# Fitting a nanobody to a charged loop of ribosome-binding factor A

An arginine stands out at this site on ribosome-binding factor A from a Planctomycetaceae bacterium. It follows a leucine, a lysine, an aspartate and a proline in a short loop, which lies beside a helix carrying both polar and hydrophobic side chains. The binder is a nanobody, and a script chooses its substitutions, applying each set to the running best. Every structure and binding outcome described here comes from computational prediction, not measurement.

Target sequence: MSSRRLARMAQAIRESVSSAILSELKDPRVQDVTVVGVDVAGDLRSALVRVTVRGDAKSQSLTLHGLRSARGFLQSRIGDRLKTRYTPVLEFALDDEARQHLEAAQLLKEIEQERILSVETSEESMDSD

Starting nanobody: QVQLVESGGGLVQAGGSLRLSCVVSGSISRYWNMGWYRQAPGKQRELVAAIDSDGSTYYVDSVKGRFTISKDNAKKTVYLQMNSLKPEDTADYFCNLNDYSPRGESVWGQGTQVTVSS

Predicted structure:
Amino acid sequence: MSSRRLARMAQAIRESVSSAILSELKDPRVQDVTVVGVDVAGDLRSALVRVTVRGDAKSQSLTLHGLRSARGFLQSRIGDRLKTRYTPVLEFALDDEARQHLEAAQLLKEIEQERILSVETSEESMDSD
Amino acid sequence: QVQLVESGGGLVQAGGSLRLSCVVSGSISRYWNMGWYRQAPGKQRELVAAIDSDGSTYYVDSVKGRFTISKDNAKKTVYLQMNSLKPEDTADYFCNLNDYSPRGESVWGQGTQVTVSS
């Protein structure tokens, strides 16, 4: 896929998710969240939403769970905006300096590993290759 | 308007079990999340366990393996099965609903007291 098409999709996802978090999600677990970037897999089937969360590690883990629980709602908002045949599955991760240096496919594999270890139930695994 | 009614709290000895129930009255949308929170005297309210409309669950470390959250969609009820209770579990337990529709709200119940004696 062209890098410009992926960039447009990532920006649209970023805007939709940021707006929904700010004005629509009334979940006490989702507080003090900023979307700092979105990485869309080359096959357009998944997108990584990178966030910063104020607080300690427990608050950050709780907030990530809240975002994941809202995944279906956030994906419906993105579907309305993107007008594509299907909406990418959203994954959520904390942004940090180490993650900024990783390619989207590699980072999505790390997220799958964390998801397995956290007892989080998810149907999706990242396999962008 | 959506309301939550908790039940099932009480006094129990350490090692015992209780099952909390949270019944939803009113209409909720396709996308939602419910959770049990607790607040001990002098402490902030903290999440204990959560379940979403897809059935995915989350537990804080202090209750993993002891507590189980579940739902019954037909009865519009969420349960918290609490086993191997410890005095540290003593708190007011609150049910929370987050209905993610544009008209949805975050709703809290009035709470049910759980007291675990040693």
């Amino acid at each position: 896929m062209s890098s410009r098409r992926l960039a447009r999709m990532a920006q649209a996802i970023r805007e939709s998710v940021s707006s929904a978090i700010l004005s629509e999600l009334k979940d006490p677990r989702v507080q003090d969240v900023t979307v700092v970037g979105v990485d869309v897999a080359g096959d357009l089937r998944s997108a990584l939403v990178r966030v910063t969360v104020r607080g300690d590690a427990k608050s950050q883990s709780l907030t990530l769970h809240g975002l994941r629980s809202a995944r279906g709602f956030l994906q419906s908002r993105i579907g309305d905006r993107l007008k594509t045949r299907y909406t990418p599955v959203l994954e959520f991760a904390l942004d940090d300096e180490a993650r900024q240096h990783l390619e989207a496919a590699q980072l999505l594999k790390e997220i799958e590993q964390e998801r397995i270890l956290s007892v989080e139930t998810s149907e999706e695994s990242m396999d962008s290759d | 308007q959506v309301q939550l009614v908790e039940s099932g709290g009480g006094l129990v000895q350490a090692g015992g079990s209780l099952r909390l129930s949270c019944v939803v009255s009113g209409s909720i949308s396709r996308y939602w999340n419910m959770g049990w929170y607790r607040q001990a005297p002098g402490k902030q309210r903290e999440l204990v366990a959560a379940i979403d409309s897809d059935g995915s669950t989350y537990y804080v470390d202090s209750v993993k393996g002891r507590f189980t959250i579940s739902k019954d969609n037909a009865k519009k009820t969420v349960y918290l099965q609490m086993n191997s209770l410890k005095p540290e579990d003593t708190a007011d337990y609150f049910c929370n609903l987050n209905d993610y529709s544009p008209r949805g709200e975050s709703v809290w119940g009035q709470g049910t007291q759980v007291t675990v004696s040693s």

Numbering is sequential along each chain and follows no antibody scheme. At the start, the binder meets the target loop through hydrogen bonds from Asn33 to Arg29, Asn98 to Asp27, and Ser106 to the Lys26 backbone, while its Asn96 and Trp108 rest against Pro28. Binder Tyr100 spans loop and helix, and binder Tyr31, Leu47, Asp52 and Tyr58 lie along the helix between target Leu62 and Phe73.

## Step 1: Asn96Asp

Asn96Asp is predicted to bind worse than the starting design, which remains the running best. Asn96, in CDR3, sits against target Pro28, whereas the variant cannot be placed reliably. The shape hardly changes, so the likely cost is a charge next to a nonpolar ring that cannot compensate for lost water.

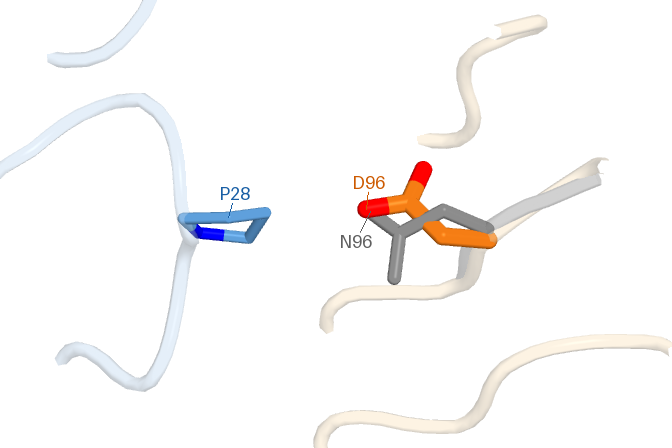
Asn96Asp near target Pro28, overlaid on the earlier pose, with the old side chain gray, the new one orange and the target blue. Throughout, dashed lines are the polar contacts of just the one model drawn; the text counts only contacts that most of the models share.

## Step 2: Asn33Ser/Ser101Gly

With Asn33Ser/Ser101Gly, predicted affinity increases, and both substitutions are carried forward. In CDR1, Ser33 keeps the hydrogen bond to target Arg29. In CDR3, position 101 goes from no steady contact to grazing target Phe73, while binder Ser106 loses its bond to the Lys26 backbone.

These contacts do not explain the gain. A smaller residue may suit Arg29, or glycine may let CDR3 bend more comfortably, but neither substitution can be credited alone.

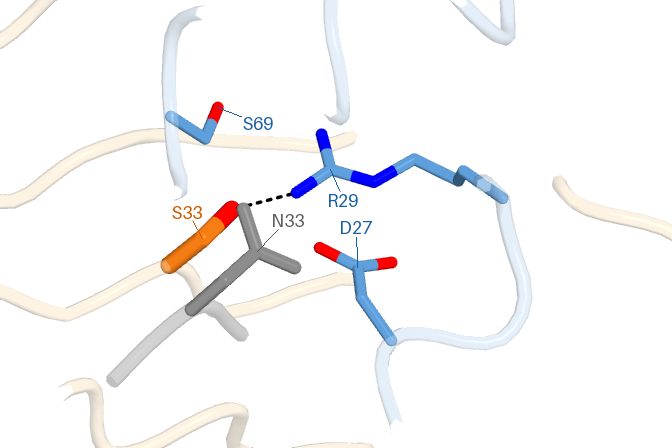
Asn33Ser with target Asp27, Arg29 and Ser69.

## Step 3: Gly101Ser/Ser106Arg

Gly101Ser/Ser106Arg is predicted to bind far worse and is dropped. In the running best, these CDR3 positions brush target Phe73 and lean on target Lys26, respectively; the variant has no dependable binding geometry. Since the starting design accommodates Ser101, suspicion falls on placing arginine beside a lysine, though the pair does not isolate it.

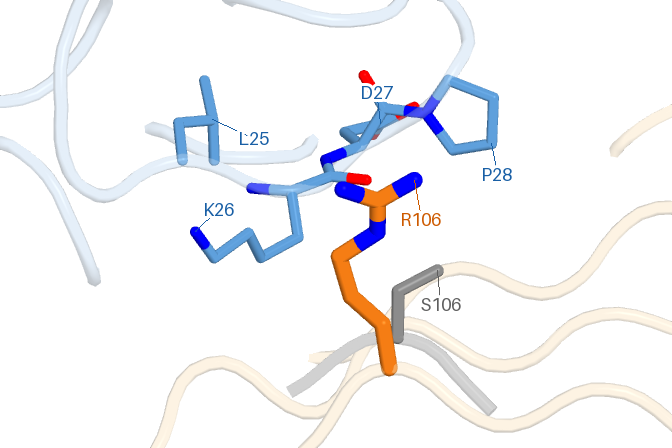
Ser106Arg overlaid on the earlier pose, with target Leu25, Lys26, Asp27 and Pro28.

## Step 4: Tyr100Trp/Ser106Asp

Predicted affinity is much lower for Tyr100Trp/Ser106Asp, so the running best stands. Binder Tyr100 nestles against target Leu25, Ser69, Ala70 and Phe73 and hydrogen-bonds to Asp27 and Arg29. Tryptophan is bulkier and lacks the hydroxyl, so it plausibly cannot do both jobs. Aspartate at 106 might look complementary to target Lys26, but Glu24 and Asp27 are nearby too. The variant's placement is uncertain, and either change could be responsible.

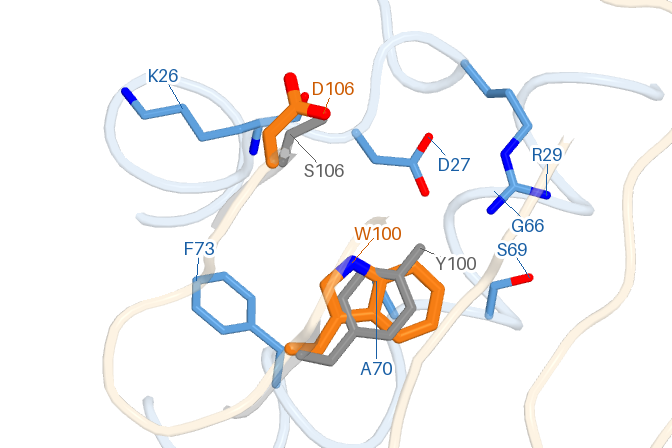
Tyr100Trp/Ser106Asp overlaid on the earlier pose, with target residues including Lys26, Asp27, Arg29 and Phe73.

## Step 5: Ser33Arg/Asp52Glu

Ser33Arg/Asp52Glu is predicted to destabilize the complex severely and is not kept. Beforehand, Ser33 hydrogen-bonds to target Arg29, and Asp52 in CDR2 to target Ser69. Afterward, no convincing arrangement emerges. Arginine at 33 would bring bulk and like charge up to Arg29, while glutamate keeps the charge at 52 but may carry it too far out.

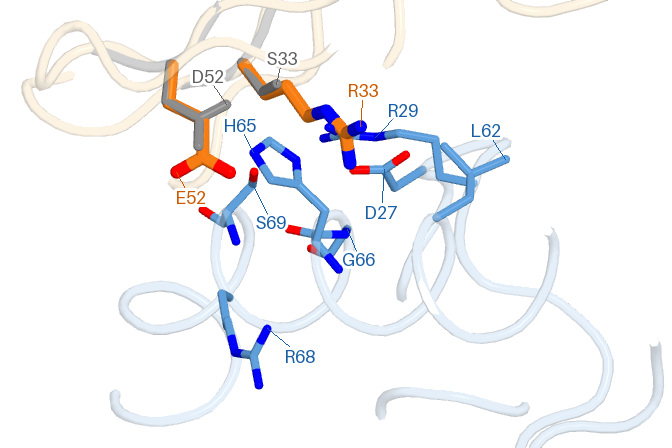
Ser33Arg/Asp52Glu overlaid on the earlier pose, with target residues including Asp27, Arg29, His65 and Ser69.

## Step 6: Ala50Glu

Predicted affinity decreases with Ala50Glu, and alanine stays. This CDR2 alanine only skims target Arg29. Glutamate forms a salt bridge with it and hydrogen-bonds to target His65 and Ser69, which looks attractive locally.

However, the binder shifts. Its Tyr31 gains contact with target Phe73 and its Ser106 with Pro28, but Asp52 lets go of target Ser69 and Tyr58 leaves Leu62. Those losses, perhaps together with the cost of burying another acid near Asp52, seem to outweigh the new bonds.

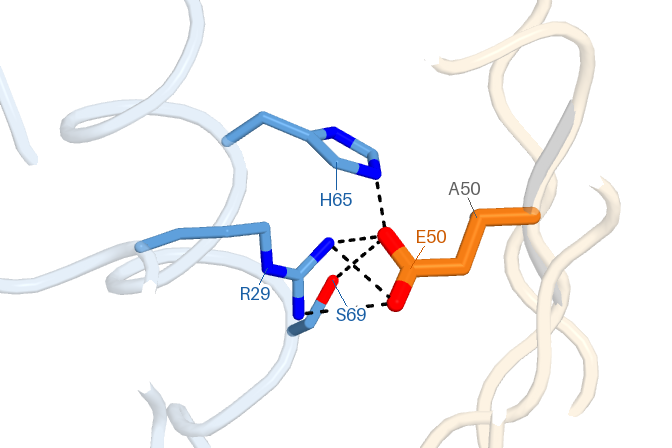
Ala50Glu with target Arg29, His65 and Ser69, the old binder overlaid on the new pose.

## Step 7: Asp52Phe

Asp52Phe is predicted to bind much worse and is discarded. Aspartate sits against target Ser69 and hydrogen-bonds to it, while the phenylalanine variant finds no clear docking position. As a lone substitution, it suggests that a large nonpolar ring is a poor match for the polar patch around target Arg29, His65 and Ser69.

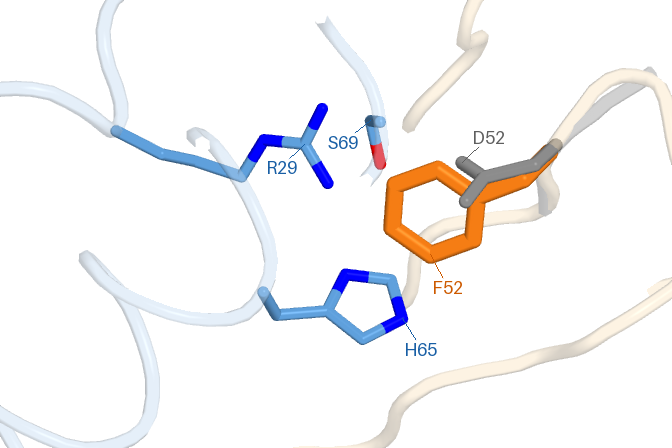
Asp52Phe overlaid on the earlier pose, with target Arg29, His65 and Ser69.

## Step 8: Asn98Asp

Asn98Asp sharply lowers predicted affinity, leaving the running best unchanged. Asn98, in CDR3, touches target Asp27 and hydrogen-bonds to it. The variant's contacts are too uncertain to read, but the chemistry offers a simple inference: an amide can donate a hydrogen bond to a carboxylate, whereas a second carboxylate of almost the same shape repels it.

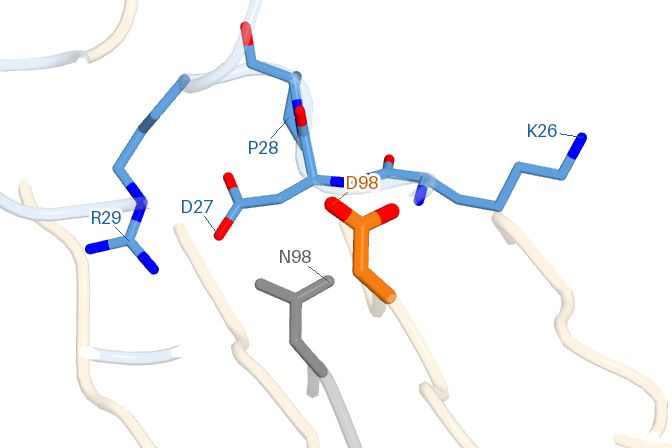
Asn98Asp with target Lys26, Asp27, Pro28 and Arg29.

## Step 9: Tyr58Val/Asn98His

Tyr58Val/Asn98His is predicted to destabilize the complex greatly, and neither substitution is retained. Tyr58, in CDR2, covers target Leu62 and His65, which valine may be too short to reach. Histidine can donate a hydrogen bond, but its ring may not fit against target Asp27 as asparagine does. With no trustworthy structure for the variant, both explanations remain open.

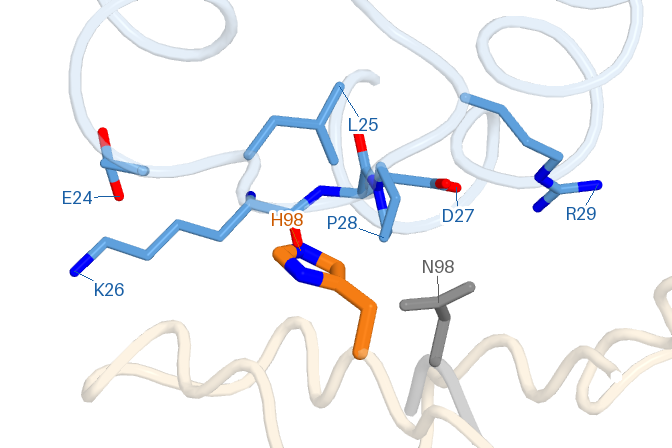
Asn98His with the target stretch from Glu24 to Arg29.

## Step 10: Ser33Arg/Asp52Gly

For Ser33Arg/Asp52Gly, predicted affinity is far lower, and the pair is set aside. The variant's orientation is unresolved. Glycine removes the side chain that bonds to target Ser69, and arginine again replaces the small partner of target Arg29. Arg33 is shared with step 5, but both steps also alter Asp52, which step 7 shows is sensitive by itself.

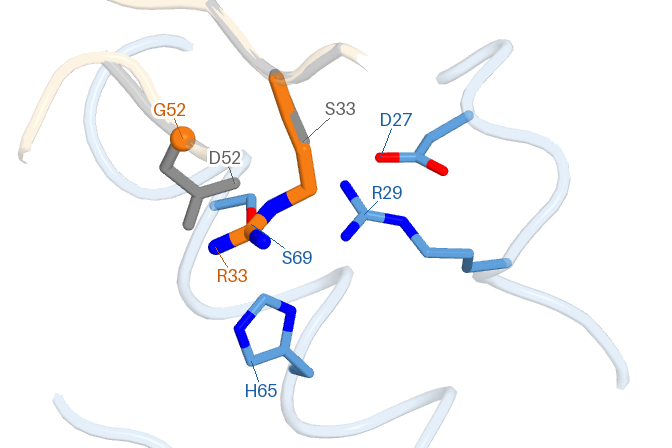
Ser33Arg/Asp52Gly overlaid on the earlier pose, with target Asp27, Arg29, His65 and Ser69.

## Step 11: Tyr58Met/Asn98Asp

Tyr58Met/Asn98Asp is predicted to bind far worse, so the running best holds. Again the complex is poorly defined. Asp98, facing target Asp27, is enough to cause a large predicted loss in step 8, so this result says little about whether methionine could replace tyrosine against target Leu62 and His65.

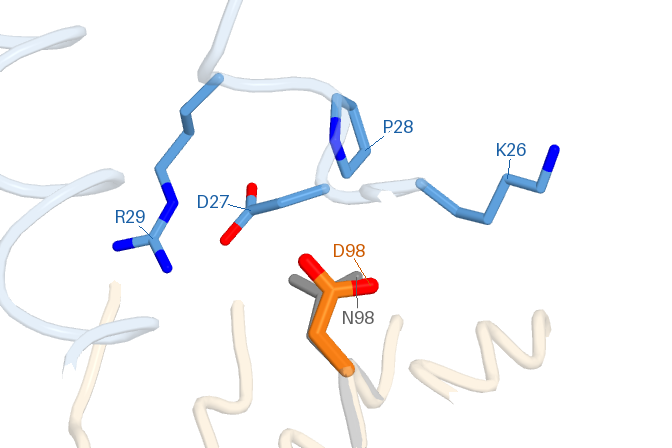
Asn98Asp overlaid on the earlier pose, with target Lys26, Asp27, Pro28 and Arg29.

## Step 12: Ser106Trp

Ser106Trp is predicted to stabilize the complex and joins the running best. Serine contacts only target Lys26. Tryptophan spreads over Leu25, Lys26, Asp27 and Phe73 and hydrogen-bonds to the backbone of Glu24, although binder Asp52 loses its snug contact with target Ser69.

The indole probably suits this spot because its broad face covers nonpolar surface from both loop and helix, while its NH can donate to a backbone carbonyl.

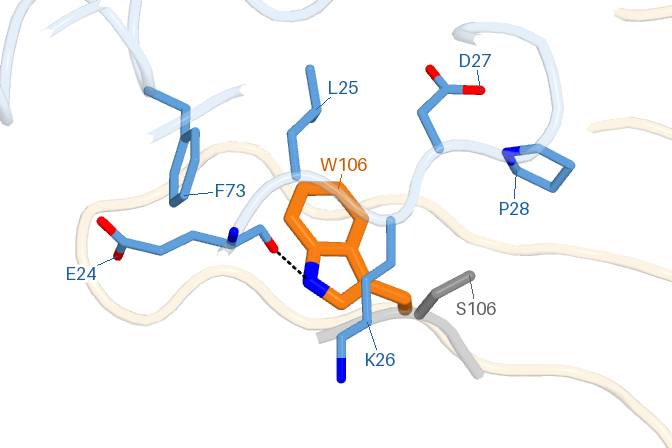
Ser106Trp with target Glu24 through Pro28 and Phe73.

## Step 13: Asn96Gln/Arg103Lys

Predicted affinity is higher with Asn96Gln/Arg103Lys, and both CDR3 substitutions are carried forward. Gln96 rests on target Pro28 as asparagine does, and Lys103, like arginine, only grazes target Phe73 and Arg77. The contacts do not reveal why the pair helps or which member matters. Unlike the aspartate of step 1, glutamine keeps position 96 neutral.

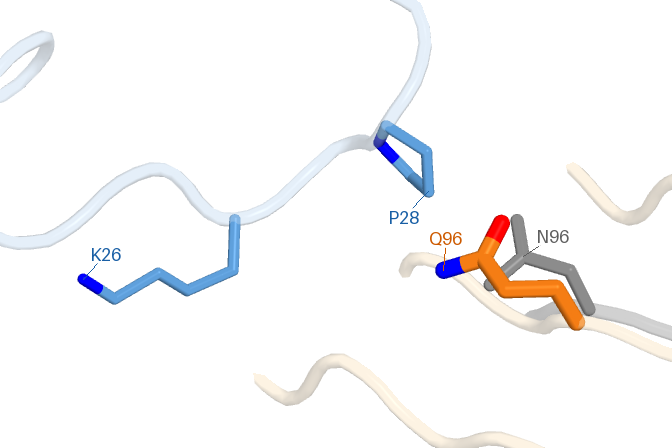
Asn96Gln with target Lys26 and Pro28.

## Step 14: Trp106Ser

The reversion Trp106Ser is predicted to bind worse, so tryptophan stays. Serine keeps contact with target Lys26 but gives up Leu25, Phe73 and the Glu24 backbone bond.

The binder also moves. Its Tyr31, Asp52 and Tyr58 gain contacts with target Gly72, Ser69 and His65, respectively. Meanwhile its Tyr37 leaves Pro28, its Leu47 leaves Arg29, and the salt bridge that Asp52 makes with Arg29 in the running best breaks. This agrees with step 12 and suggests that Trp106 helps seat the whole nanobody on the loop.

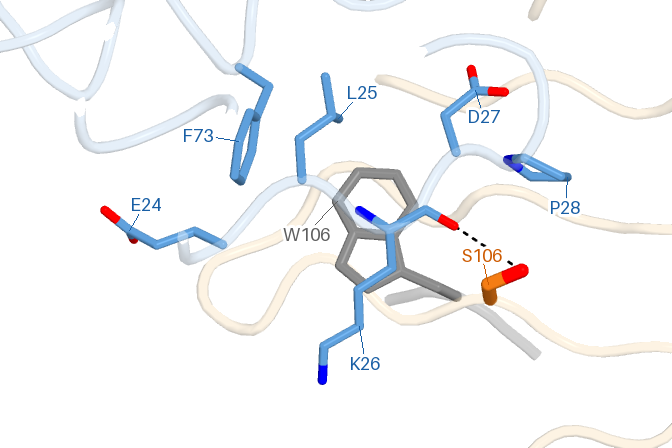
Trp106Ser with target Glu24 through Pro28 and Phe73.

## Step 15: Ser33Ala/Tyr58Arg

Predicted affinity decreases steeply with Ser33Ala/Tyr58Arg, and the pair is rejected. Alanine lacks the hydroxyl that serine can offer target Arg29. Arginine puts a charge where tyrosine lies against target Leu62, a helical turn from target Lys58. Either could hurt, and the variant yields no reliable geometry to tell them apart.

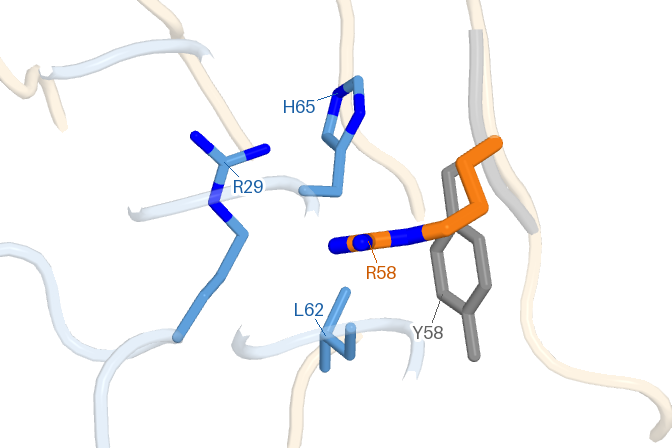
Tyr58Arg overlaid on the earlier pose, with target Arg29, Leu62 and His65.

## The resulting design

The best design overall is that of step 13, carrying Asn33Ser/Asn96Gln/Ser101Gly/Arg103Lys/Ser106Trp. It is predicted to bind far better than the start, and its interface is modelled with confidence.

Final nanobody: QVQLVESGGGLVQAGGSLRLSCVVSGSISRYWSMGWYRQAPGKQRELVAAIDSDGSTYYVDSVKGRFTISKDNAKKTVYLQMNSLKPEDTADYFCQLNDYGPKGEWVWGQGTQVTVSS

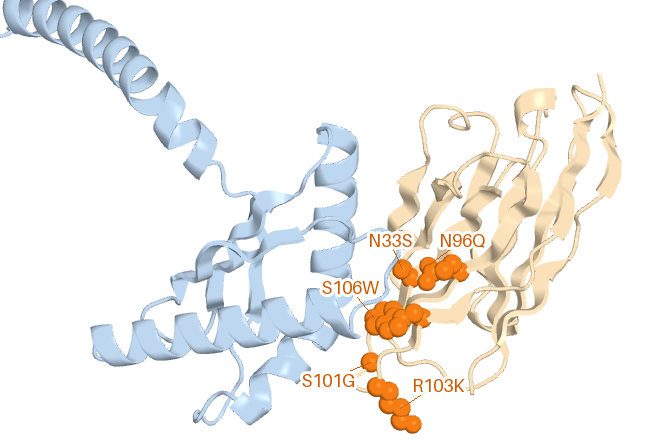
The whole final complex, with the target pale blue, the binder pale orange and side chains that differ from the start as orange spheres.

## What this target wants from a binder

The predictions favor a binder that wraps the target stretch from Glu24 to Arg29. The clearest preferences are tryptophan at binder position 106, covering target Leu25, Lys26 and Phe73, and a neutral amide at 98, facing target Asp27. Target Arg29 is met by small, polar Ser33, acidic Asp52 and Tyr100, which also bonds to Asp27. Target Pro28 sits among the binder's uncharged Tyr37, Gln96 and Trp108.

Along the helix, binder Leu47 and Tyr58 cover target Leu62, binder Asp61 pairs with Lys58, and the backbone of binder Pro102 bonds to Arg77. Keeping Ser33, Tyr58 and Tyr100 looks prudent, although each is only ever replaced alongside another substitution.

The predictions disfavor aspartate at 96 or 98, a bulky nonpolar ring at 52, and glutamate at 50, whose new salt bridge comes at the expense of existing contacts. Less certainly, they also disfavor arginine at 33, 58 or 106, each near positive charge on the target.